Client: The target is human FAM13B: IPLDELQQGGHPDNEVPFIVRHVVDYIEEHGGLEQQGLFQVNGNAETVEWLRQRYDSGEEVDLVKEADVPSAISLLRFFLQELPEPVIPGSLHIHLMQLSQDYNNEDEFGRKLRFLLQQLPPVNYSLLKFLCRFLANVASHHEEIWSANSLAAVFGPDVFHIYTDVEDMKEQEIVSRIMAGLLENYYEFF

The starting antibody Fv is: VH: QVQLVESGGGVVQPGRSLRLSCTASGFTFSSYGMHWVRQAPAKGLEWVATIMYDGYNKQYADSVKGRFTFSRDNSQDTLYLQLNSLRPEDTAVYYCARDQYPDAYMPYAFDIWGQGTMVTVSS VL: AIRMTQSPSSFSASTGDRVTITCRASQGIRSYVAWYQQKSGKAPKFLIYAASTLQSGVPSRFSGSGSGTDFTLTINSLQSEDFATYYCQQAYIYPLTFGQGTRVEIT

Backbone model:
Amino acid sequence: IPLDELQQGGHPDNEVPFIVRHVVDYIEEHGGLEQQGLFQVNGNAETVEWLRQRYDSGEEVDLVKEADVPSAISLLRFFLQELPEPVIPGSLHIHLMQLSQDYNNEDEFGRKLRFLLQQLPPVNYSLLKFLCRFLANVASHHEEIWSANSLAAVFGPDVFHIYTDVEDMKEQEIVSRIMAGLLENYYEFF
Amino acid sequence: QVQLVESGGGVVQPGRSLRLSCTASGFTFSSYGMHWVRQAPAKGLEWVATIMYDGYNKQYADSVKGRFTFSRDNSQDTLYLQLNSLRPEDTAVYYCARDQYPDAYMPYAFDIWGQGTMVTVSS
Amino acid sequence: AIRMTQSPSSFSASTGDRVTITCRASQGIRSYVAWYQQKSGKAPKFLIYAASTLQSGVPSRFSGSGSGTDFTLTINSLQSEDFATYYCQQAYIYPLTFGQGTRVEIT
Repeated sequence: IPLDELQQGGHPDNEVPFIVRHVVDYIEEHGGLEQQGLFQVNGNAETVEWLRQRYDSGEEVDLVKEADVPSAISLLRFFLQELPEPVIPGSLHIHLMQLSQDYNNEDEFGRKLRFLLQQLPPVNYSLLKFLCRFLANVASHHEEIWSANSLAAVFGPDVFHIYTDVEDMKEQEIVSRIMAGLLENYYEFF
Repeated sequence: QVQLVESGGGVVQPGRSLRLSCTASGFTFSSYGMHWVRQAPAKGLEWVATIMYDGYNKQYADSVKGRFTFSRDNSQDTLYLQLNSLRPEDTAVYYCARDQYPDAYMPYAFDIWGQGTMVTVSS
Repeated sequence: AIRMTQSPSSFSASTGDRVTITCRASQGIRSYVAWYQQKSGKAPKFLIYAASTLQSGVPSRFSGSGSGTDFTLTINSLQSEDFATYYCQQAYIYPLTFGQGTRVEIT
């Protein structure tokens, strides 16, 4: 379902889809983020599929009773992966990929990225901002386990819908660099 | 000679519309981002809108968003600014300006300016 | 939106004077500042970009400096053609914003 259709729910603070807010709130509330490898393991496949089907059908989901943190993380990642259009739309990818030309000019890299983010549809911007706030908080509070780079490597592909293959190695590098930059410098971009 | 020439200004009543044009010459128009900047009588400069070279990267000042539409016709080297639902506070000289660098996807400074066209909105 | 505040709003000066105009951004904008000169009844003229780089053809008596939030435009040995209003402008983030202007008048 397109992202703009998901956000038509009328909630006053509904800049993000309910499933995203619900899952992230659960993860933040129930901790365990200090566990090494947590973002790198899949939740139980049956649990994740069961929860996904219930959110898709509009059923009430009680994450406290029915999930664990790995399953909630997997559900968040699957939501991002299954959007018809990635959070960073394909129309922006060519301009964002060209940021690699400015790796040695951090001021210009950041400025160009900031302007390109301002081209996002408002619903996409809000979701990206919400996700990056969550991930930046994880990196800042669990530095020994989670760096911005490590979280960017996990979530970057999901945000762009750009996954590893031989032809995409350069794209993977710039995607990770962009995501890490957004997490490391959250308040400069948002 | 690098030149921008605005036209289409005039006197209109509140709620009416105008269409401003800016014709470019002396440079590769299709490679440059373009801007509209306005200046109310005896006031400072106010950025109104930007359209980058590809025609899709656009932004508007909040004061005009939803009322003004910026477009470009690279085949005629011409910019258009459609001014709808005009208000007295839209009264200003409207300048078009060229962004500094060719092939830029985001704005820099404004290196070439037109002479301006006057829009007066009064009842 | 980033508010650009110039000071002073106006002042009087004589030819030969050293003139300094300041511009303060409401948040850090690195060096993404441009300066323009506008004479009465004319379009603005581009002077300086990237806080300190003179546009081609601009007399060397003009200089810019600053980074972060505080920027200055300096005219060394003011000439009769320099009596005008000067504007700073940030190109760091949308909306693009100008300072309110500083008018340099003849004493």

Consultant: Every structure and binding outcome here comes from prediction rather than measurement.

Client: Numbering sequentially along the heavy chain (HC) and light chain (LC), would you expect HC Tyr108Lys to destabilise the complex?

Consultant: Yes, the complex is predicted to be greatly destabilised. This CDR-H3 tyrosine lies against target Glu108 and Arg111 and hydrogen-bonds to both. With lysine, the antibody cannot be placed reliably. A flexible, positive side chain is probably a poor substitute for a ring beside an arginine. The starting design remains our template.

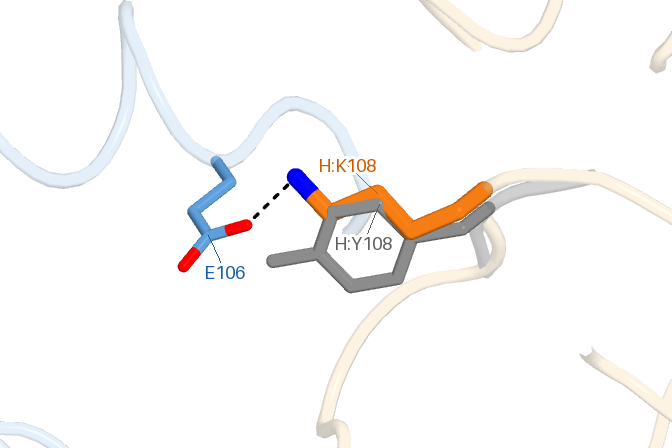
HC Tyr108Lys with target Glu106, the old binder overlaid on the new pose, showing the old side chain in gray, the new in orange and the target residue in blue. Only one of the repeated predictions is pictured each time, with dashes for its possible hydrogen bonds; some don't hold up in repeat predictions, and the text doesn't count them.

Client: Does HC Tyr105Leu improve binding, or is it a liability?

Consultant: It improves predicted binding by a wide margin. The tyrosine, also in CDR-H3, rests on target His95 and Gln98. Leucine keeps both contacts and reaches target Ile94 too. Elsewhere, hydrogen bonds form from HC Asn57 to target His95 and from the HC Lys58 backbone to target Gln119. The smaller, branched side chain may let the heavy chain settle better against this helix. This mutant becomes the template.

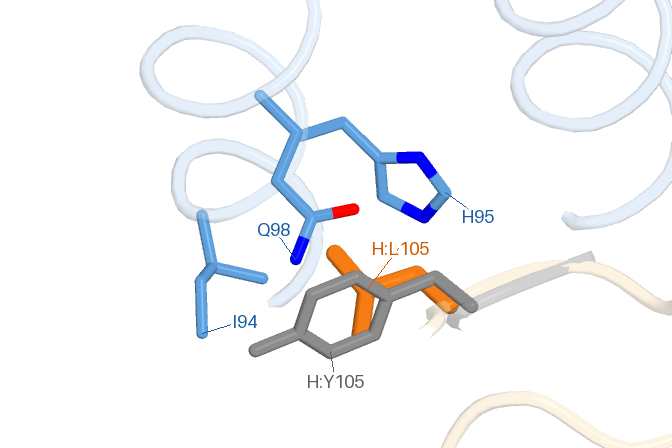
HC Tyr105Leu with target Ile94, His95 and Gln98.

Client: Is binding gained or reduced with LC Tyr94Ser?

Consultant: Sharply reduced, in the prediction. This CDR-L3 tyrosine sits against target Phe115 and Gln118, and its backbone hydrogen-bonds to that glutamine. The serine mutant has no dependable binding geometry. Serine could still offer the backbone bond, so the missing ring is the likelier cause. We keep tyrosine.

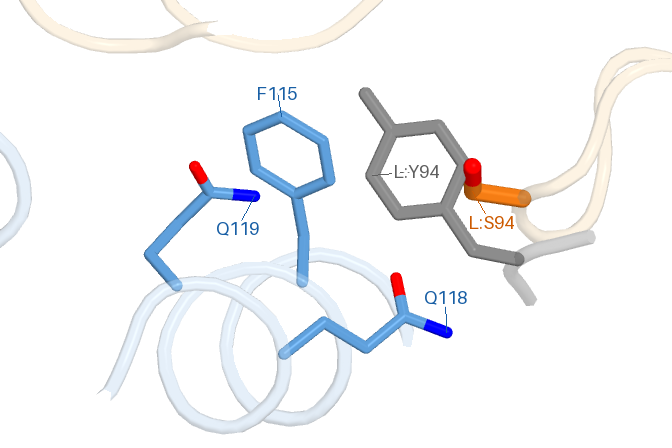
LC Tyr94Ser with target Phe115, Gln118 and Gln119.

Client: Is LC Ala91Ile a neutral change as far as binding goes?

Consultant: Yes, it is predicted to be about neutral. Either residue at this CDR-L3 position bonds to target Arg111 through its backbone. Elsewhere, LC Leu96 meets target Phe115 and the HC Leu105 backbone bonds to target Gln98, while HC Asn57 stops resting on target Gln119. These shifts bring no clear advantage, and the template stays.

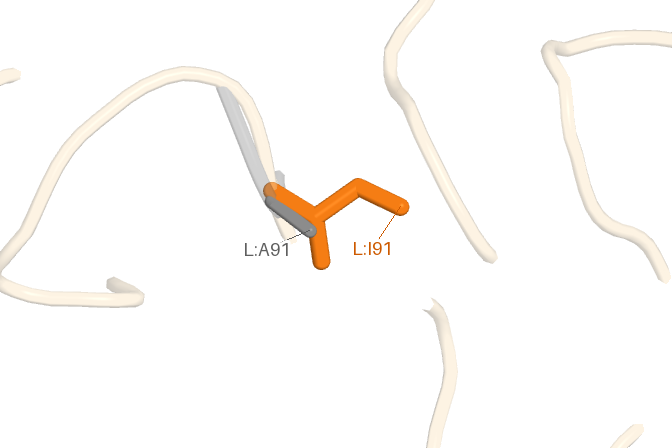
LC Ala91Ile, with no target residue near enough to draw.

Client: With LC Ala91Tyr instead, would the antibody hold the target more firmly?

Consultant: Yes, slightly more firmly, as modelled. The backbone bond to target Arg111 persists, and the ring adds no steady target contact. The only other difference puts LC Arg30 near the similarly charged target Arg114, hardly an obvious benefit. The contacts don't explain this small gain, but the mutant becomes the template.

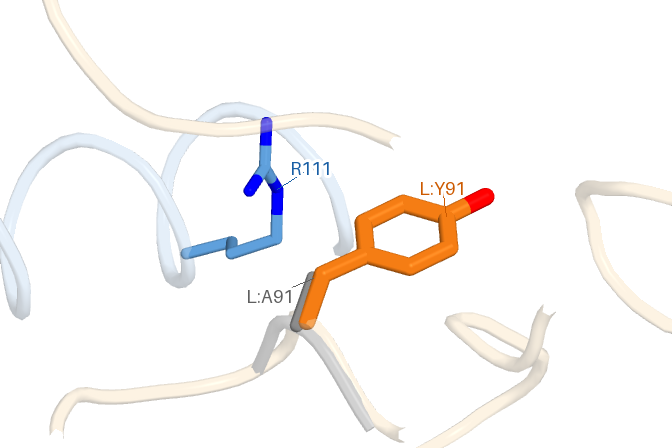
LC Ala91Tyr with target Arg111.

Client: Does the LC Tyr32Glu mutant outperform the template at binding?

Consultant: No, it is predicted to underperform. This CDR-L1 tyrosine leans on target Asp107 and Arg111, and hydrogen-bonds to target Glu108 and the nearby backbone. Glutamate still touches target Arg111 and forms salt bridges with it and Arg114, but gives up the acidic residues. HC Tyr108 also loses its bond to target Arg111. A neutral, polar ring seems to suit this patch of mixed charge better than an acid does, so tyrosine stays.

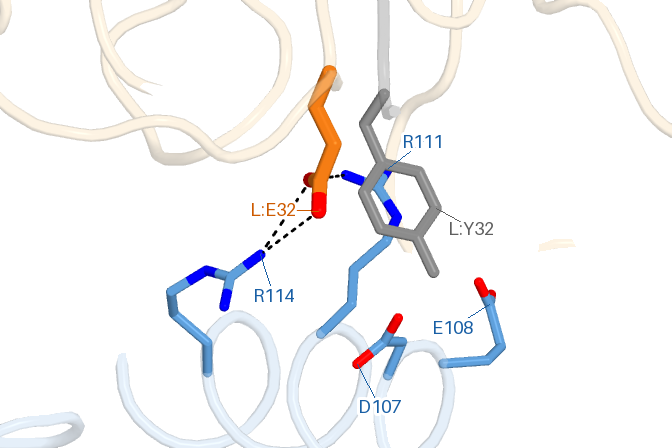
LC Tyr32Glu with target Asp107, Glu108, Arg111 and Arg114.

Client: Would you expect LC Tyr92Met to destabilise the complex?

Consultant: No, predicted stability stays about the same. The CDR-L3 tyrosine touches target Arg114 and hydrogen-bonds to it. Methionine drops that bond but lies along both target Arg111 and Arg114. Arginine has a hydrocarbon stretch that accepts nonpolar neighbours, so broader packing may offset the loss. The template is unchanged.

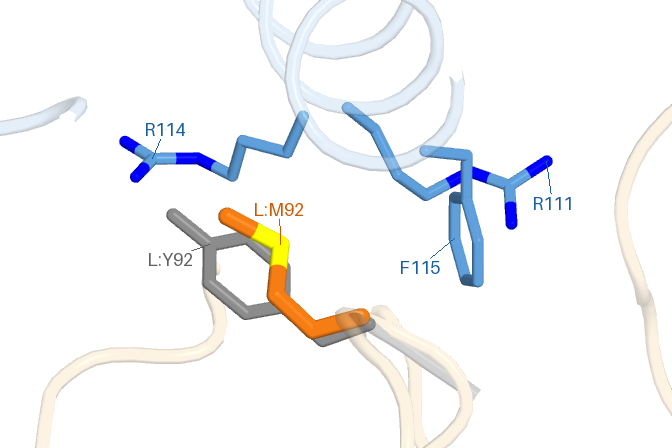
LC Tyr92Met with target Arg111, Arg114 and Phe115.

Client: Does pairing HC Lys58Tyr with LC Ile93His improve binding, or is it a liability?

Consultant: It's a predicted liability. HC position 58, in CDR-H2, keeps its backbone bond to target Gln119. In CDR-L3, isoleucine rests on target Gln118, whereas histidine only grazes that residue and Phe115. The CDR-H2 contacts around target His95 rearrange, HC Leu105 loses target Ile94, and the HC Asp103 backbone loses its bond to target Gln98. Looser packing may be responsible, but neither mutation can be blamed alone, and neither is kept.

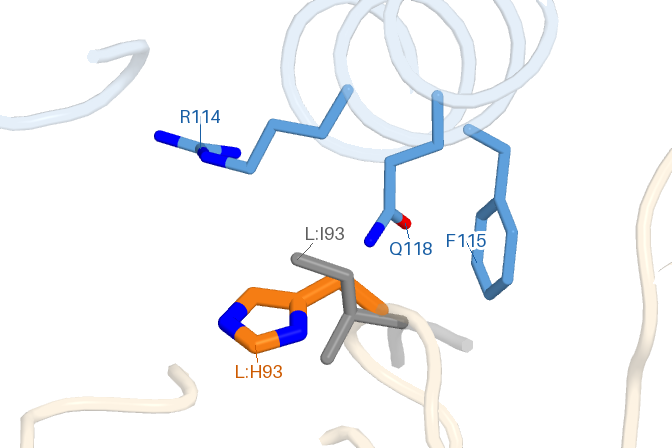
LC Ile93His with target Arg114, Phe115 and Gln118.

Client: Is binding gained or reduced with LC Tyr92Trp plus LC Ile93Glu?

Consultant: A slight gain is predicted. Tryptophan trades the tyrosine's hydrogen bond to target Arg114 for packing across target Arg111 and Arg114. Glutamate gives up the isoleucine's contact with target Gln118 and forms a salt bridge with target Arg114. LC Arg30 is no longer close to that positive charge, though LC Tyr32 loses a bond to the target Asp107 backbone. A broad ring and an acid plausibly complement the arginines, but their contributions can't be separated. Both enter the template.

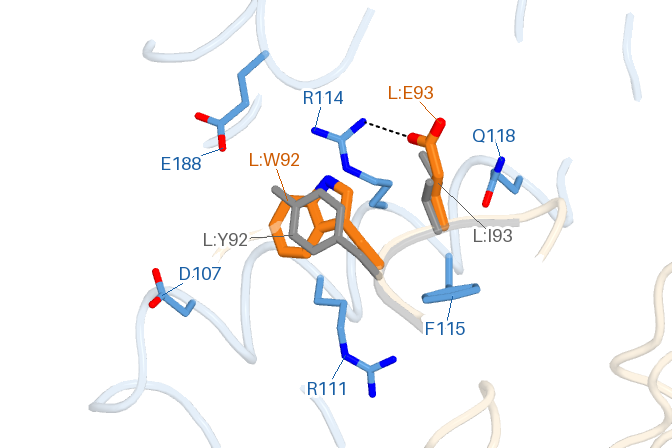
LC Tyr92Trp and LC Ile93Glu with target residues including Arg111, Arg114 and Gln118.

Client: Taken together, are HC Met52Trp, HC Leu105Trp and HC Met106Ala neutral for binding?

Consultant: Yes, roughly neutral in the prediction. HC Met52, in CDR-H2, has no consistent target contact, while tryptophan there reaches target His95 and Gln119. HC Trp105 leaves target Ile94, touches target His95, Lys112 and Leu116, and hydrogen-bonds to target Gln98. HC Ala106 keeps the methionine's contact with target Lys112 but loses Phe115. Gains and losses may cancel, and the template stays as it is.

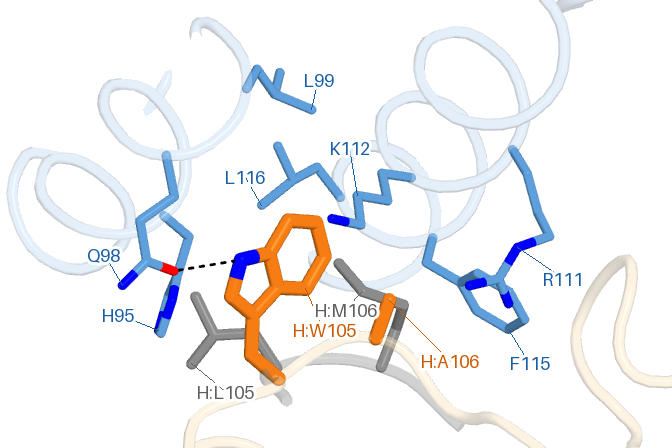
HC Leu105Trp and HC Met106Ala with target residues including His95, Gln98, Lys112, Phe115 and Leu116.

Client: With LC Arg30Ser, would the antibody hold on more firmly?

Consultant: No, it is expected to hold far less firmly. This CDR-L1 arginine lies against target Asp107 and forms salt bridges with both it and target Glu188. With serine, no convincing bound arrangement emerges. Serine has neither the reach nor the charge to span those acids, which suggests the bridges help anchor the light chain. Arginine stays.

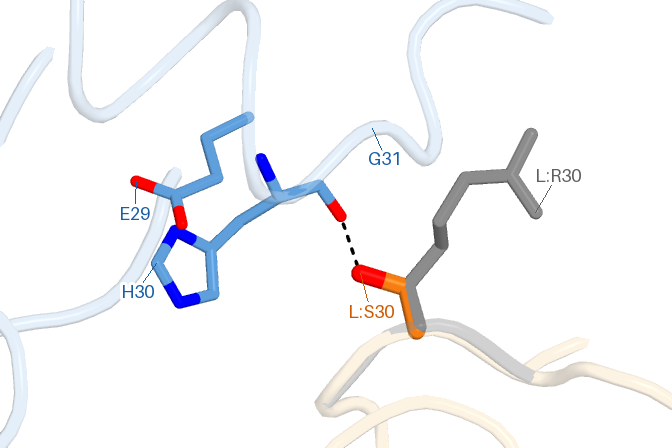
LC Arg30Ser, the old binder overlaid on the new pose, with target Glu29, His30 and Gly31.

Client: Does the mutant with LC Tyr32Gln and LC Tyr91Phe outperform the template?

Consultant: No, its computed binding is weaker. Glutamine still touches target Arg111 and bonds to the target Asp107 backbone, but lacks the tyrosine's bonds to target Glu108. Phenylalanine loses the backbone bond to target Arg111 and merely brushes that residue and Phe115. HC Tyr108 also swaps a hydrogen bond from target Arg111 to Lys112. The pair seems to disturb this polar network, with each mutation's share unclear. Both tyrosines stay.

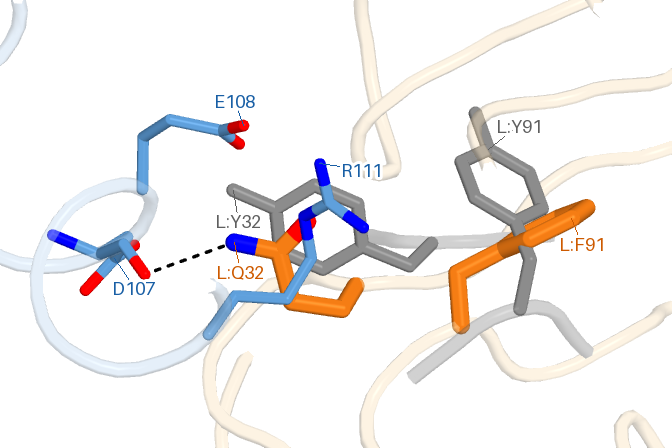
LC Tyr32Gln and LC Tyr91Phe with target Asp107, Glu108 and Arg111.

Client: Would you expect HC Met106Leu, HC Tyr108Trp and LC Glu93Trp together to destabilise the complex?

Consultant: Yes, a large destabilisation is predicted. HC Leu106 retains target Lys112 and Phe115 and adds Arg111. HC Trp108 only rests on target Glu108, without the tyrosine's hydrogen bonds to it and Arg111. LC Trp93 spreads over target Arg111, Arg114, Phe115 and Gln118 but forfeits the salt bridge. Extra nonpolar contact apparently fails to replace the polar pairings, although no single mutation is isolated. None is carried forward.

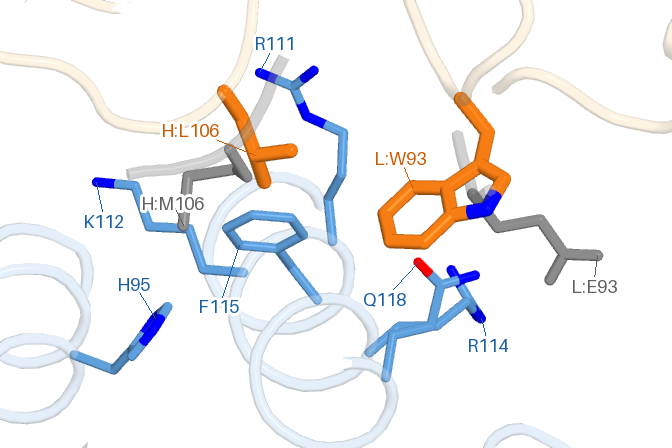
LC Glu93Trp and HC Met106Leu with target residues including Arg111, Lys112, Arg114, Phe115 and Gln118.

Client: Does HC Leu105Phe improve binding, or is it a liability?

Consultant: It's a liability, as modelled. Phenylalanine keeps target His95 and Gln98, adding a backbone bond to the latter, but touches target Leu99 in place of Ile94. The bonds from HC Asn57 to target His95 and HC Lys58 to target Gln119 give way to other CDR-H2 bonds. Like tyrosine, this ring may seat the loops less well than leucine, which we keep.

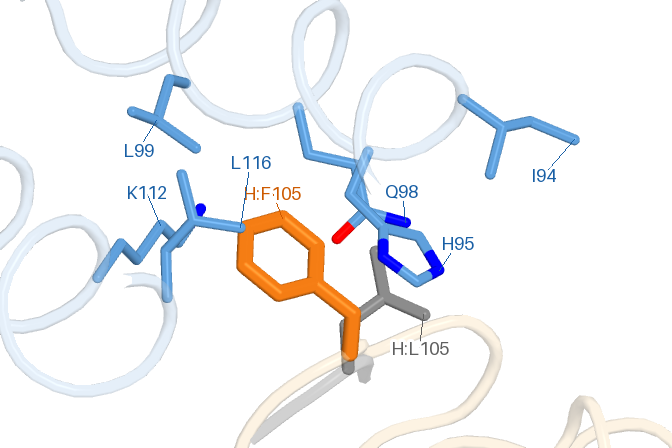
HC Leu105Phe with target residues including Ile94, His95, Gln98 and Leu99.

Client: Which design ranks best overall?

Consultant: The one carrying HC Tyr105Leu with LC Ala91Tyr, Tyr92Trp and Ile93Glu. Its interface is confidently modelled, and its predicted binding is far better than the starting design's. Its sequence is: VH: QVQLVESGGGVVQPGRSLRLSCTASGFTFSSYGMHWVRQAPAKGLEWVATIMYDGYNKQYADSVKGRFTFSRDNSQDTLYLQLNSLRPEDTAVYYCARDQYPDALMPYAFDIWGQGTMVTVSS VL: AIRMTQSPSSFSASTGDRVTITCRASQGIRSYVAWYQQKSGKAPKFLIYAASTLQSGVPSRFSGSGSGTDFTLTINSLQSEDFATYYCQQYWEYPLTFGQGTRVEIT

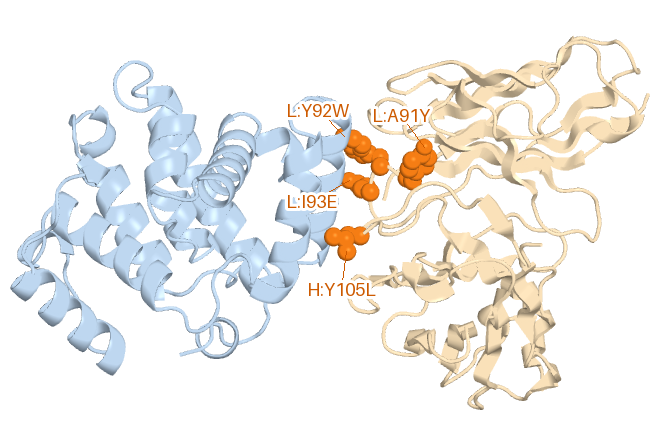
The whole final complex, with the target pale blue, the binder pale orange and side chains that differ from the start as orange spheres.

Client: What does this target want from a binder?

Consultant: The predictions favor matching the charges on its helices while covering the nonpolar surface nearby. That means a long, positive side chain at LC 30 for target Asp107 and Glu188, and tyrosines at LC 32 and HC 108 to combine packing with hydrogen bonds around target Glu108 and Arg111. They also favor a ring at LC 94 against target Phe115 and Gln118, and compact, branched leucine at HC 105 against target Ile94, His95 and Gln98.

Smaller predicted benefits come from tyrosine at LC 91 and from pairing LC Trp92 with LC Glu93 beside target Arg114. LC 91 and 92 both tolerate some variety.

The predictions argue against serine at LC 30 or 94, lysine at HC 108, glutamate at LC 32, and tyrosine or phenylalanine at HC 105, where tryptophan is tolerated alongside two other mutations but is untested alone. They also caution against adding bulk at the expense of existing hydrogen bonds and salt bridges.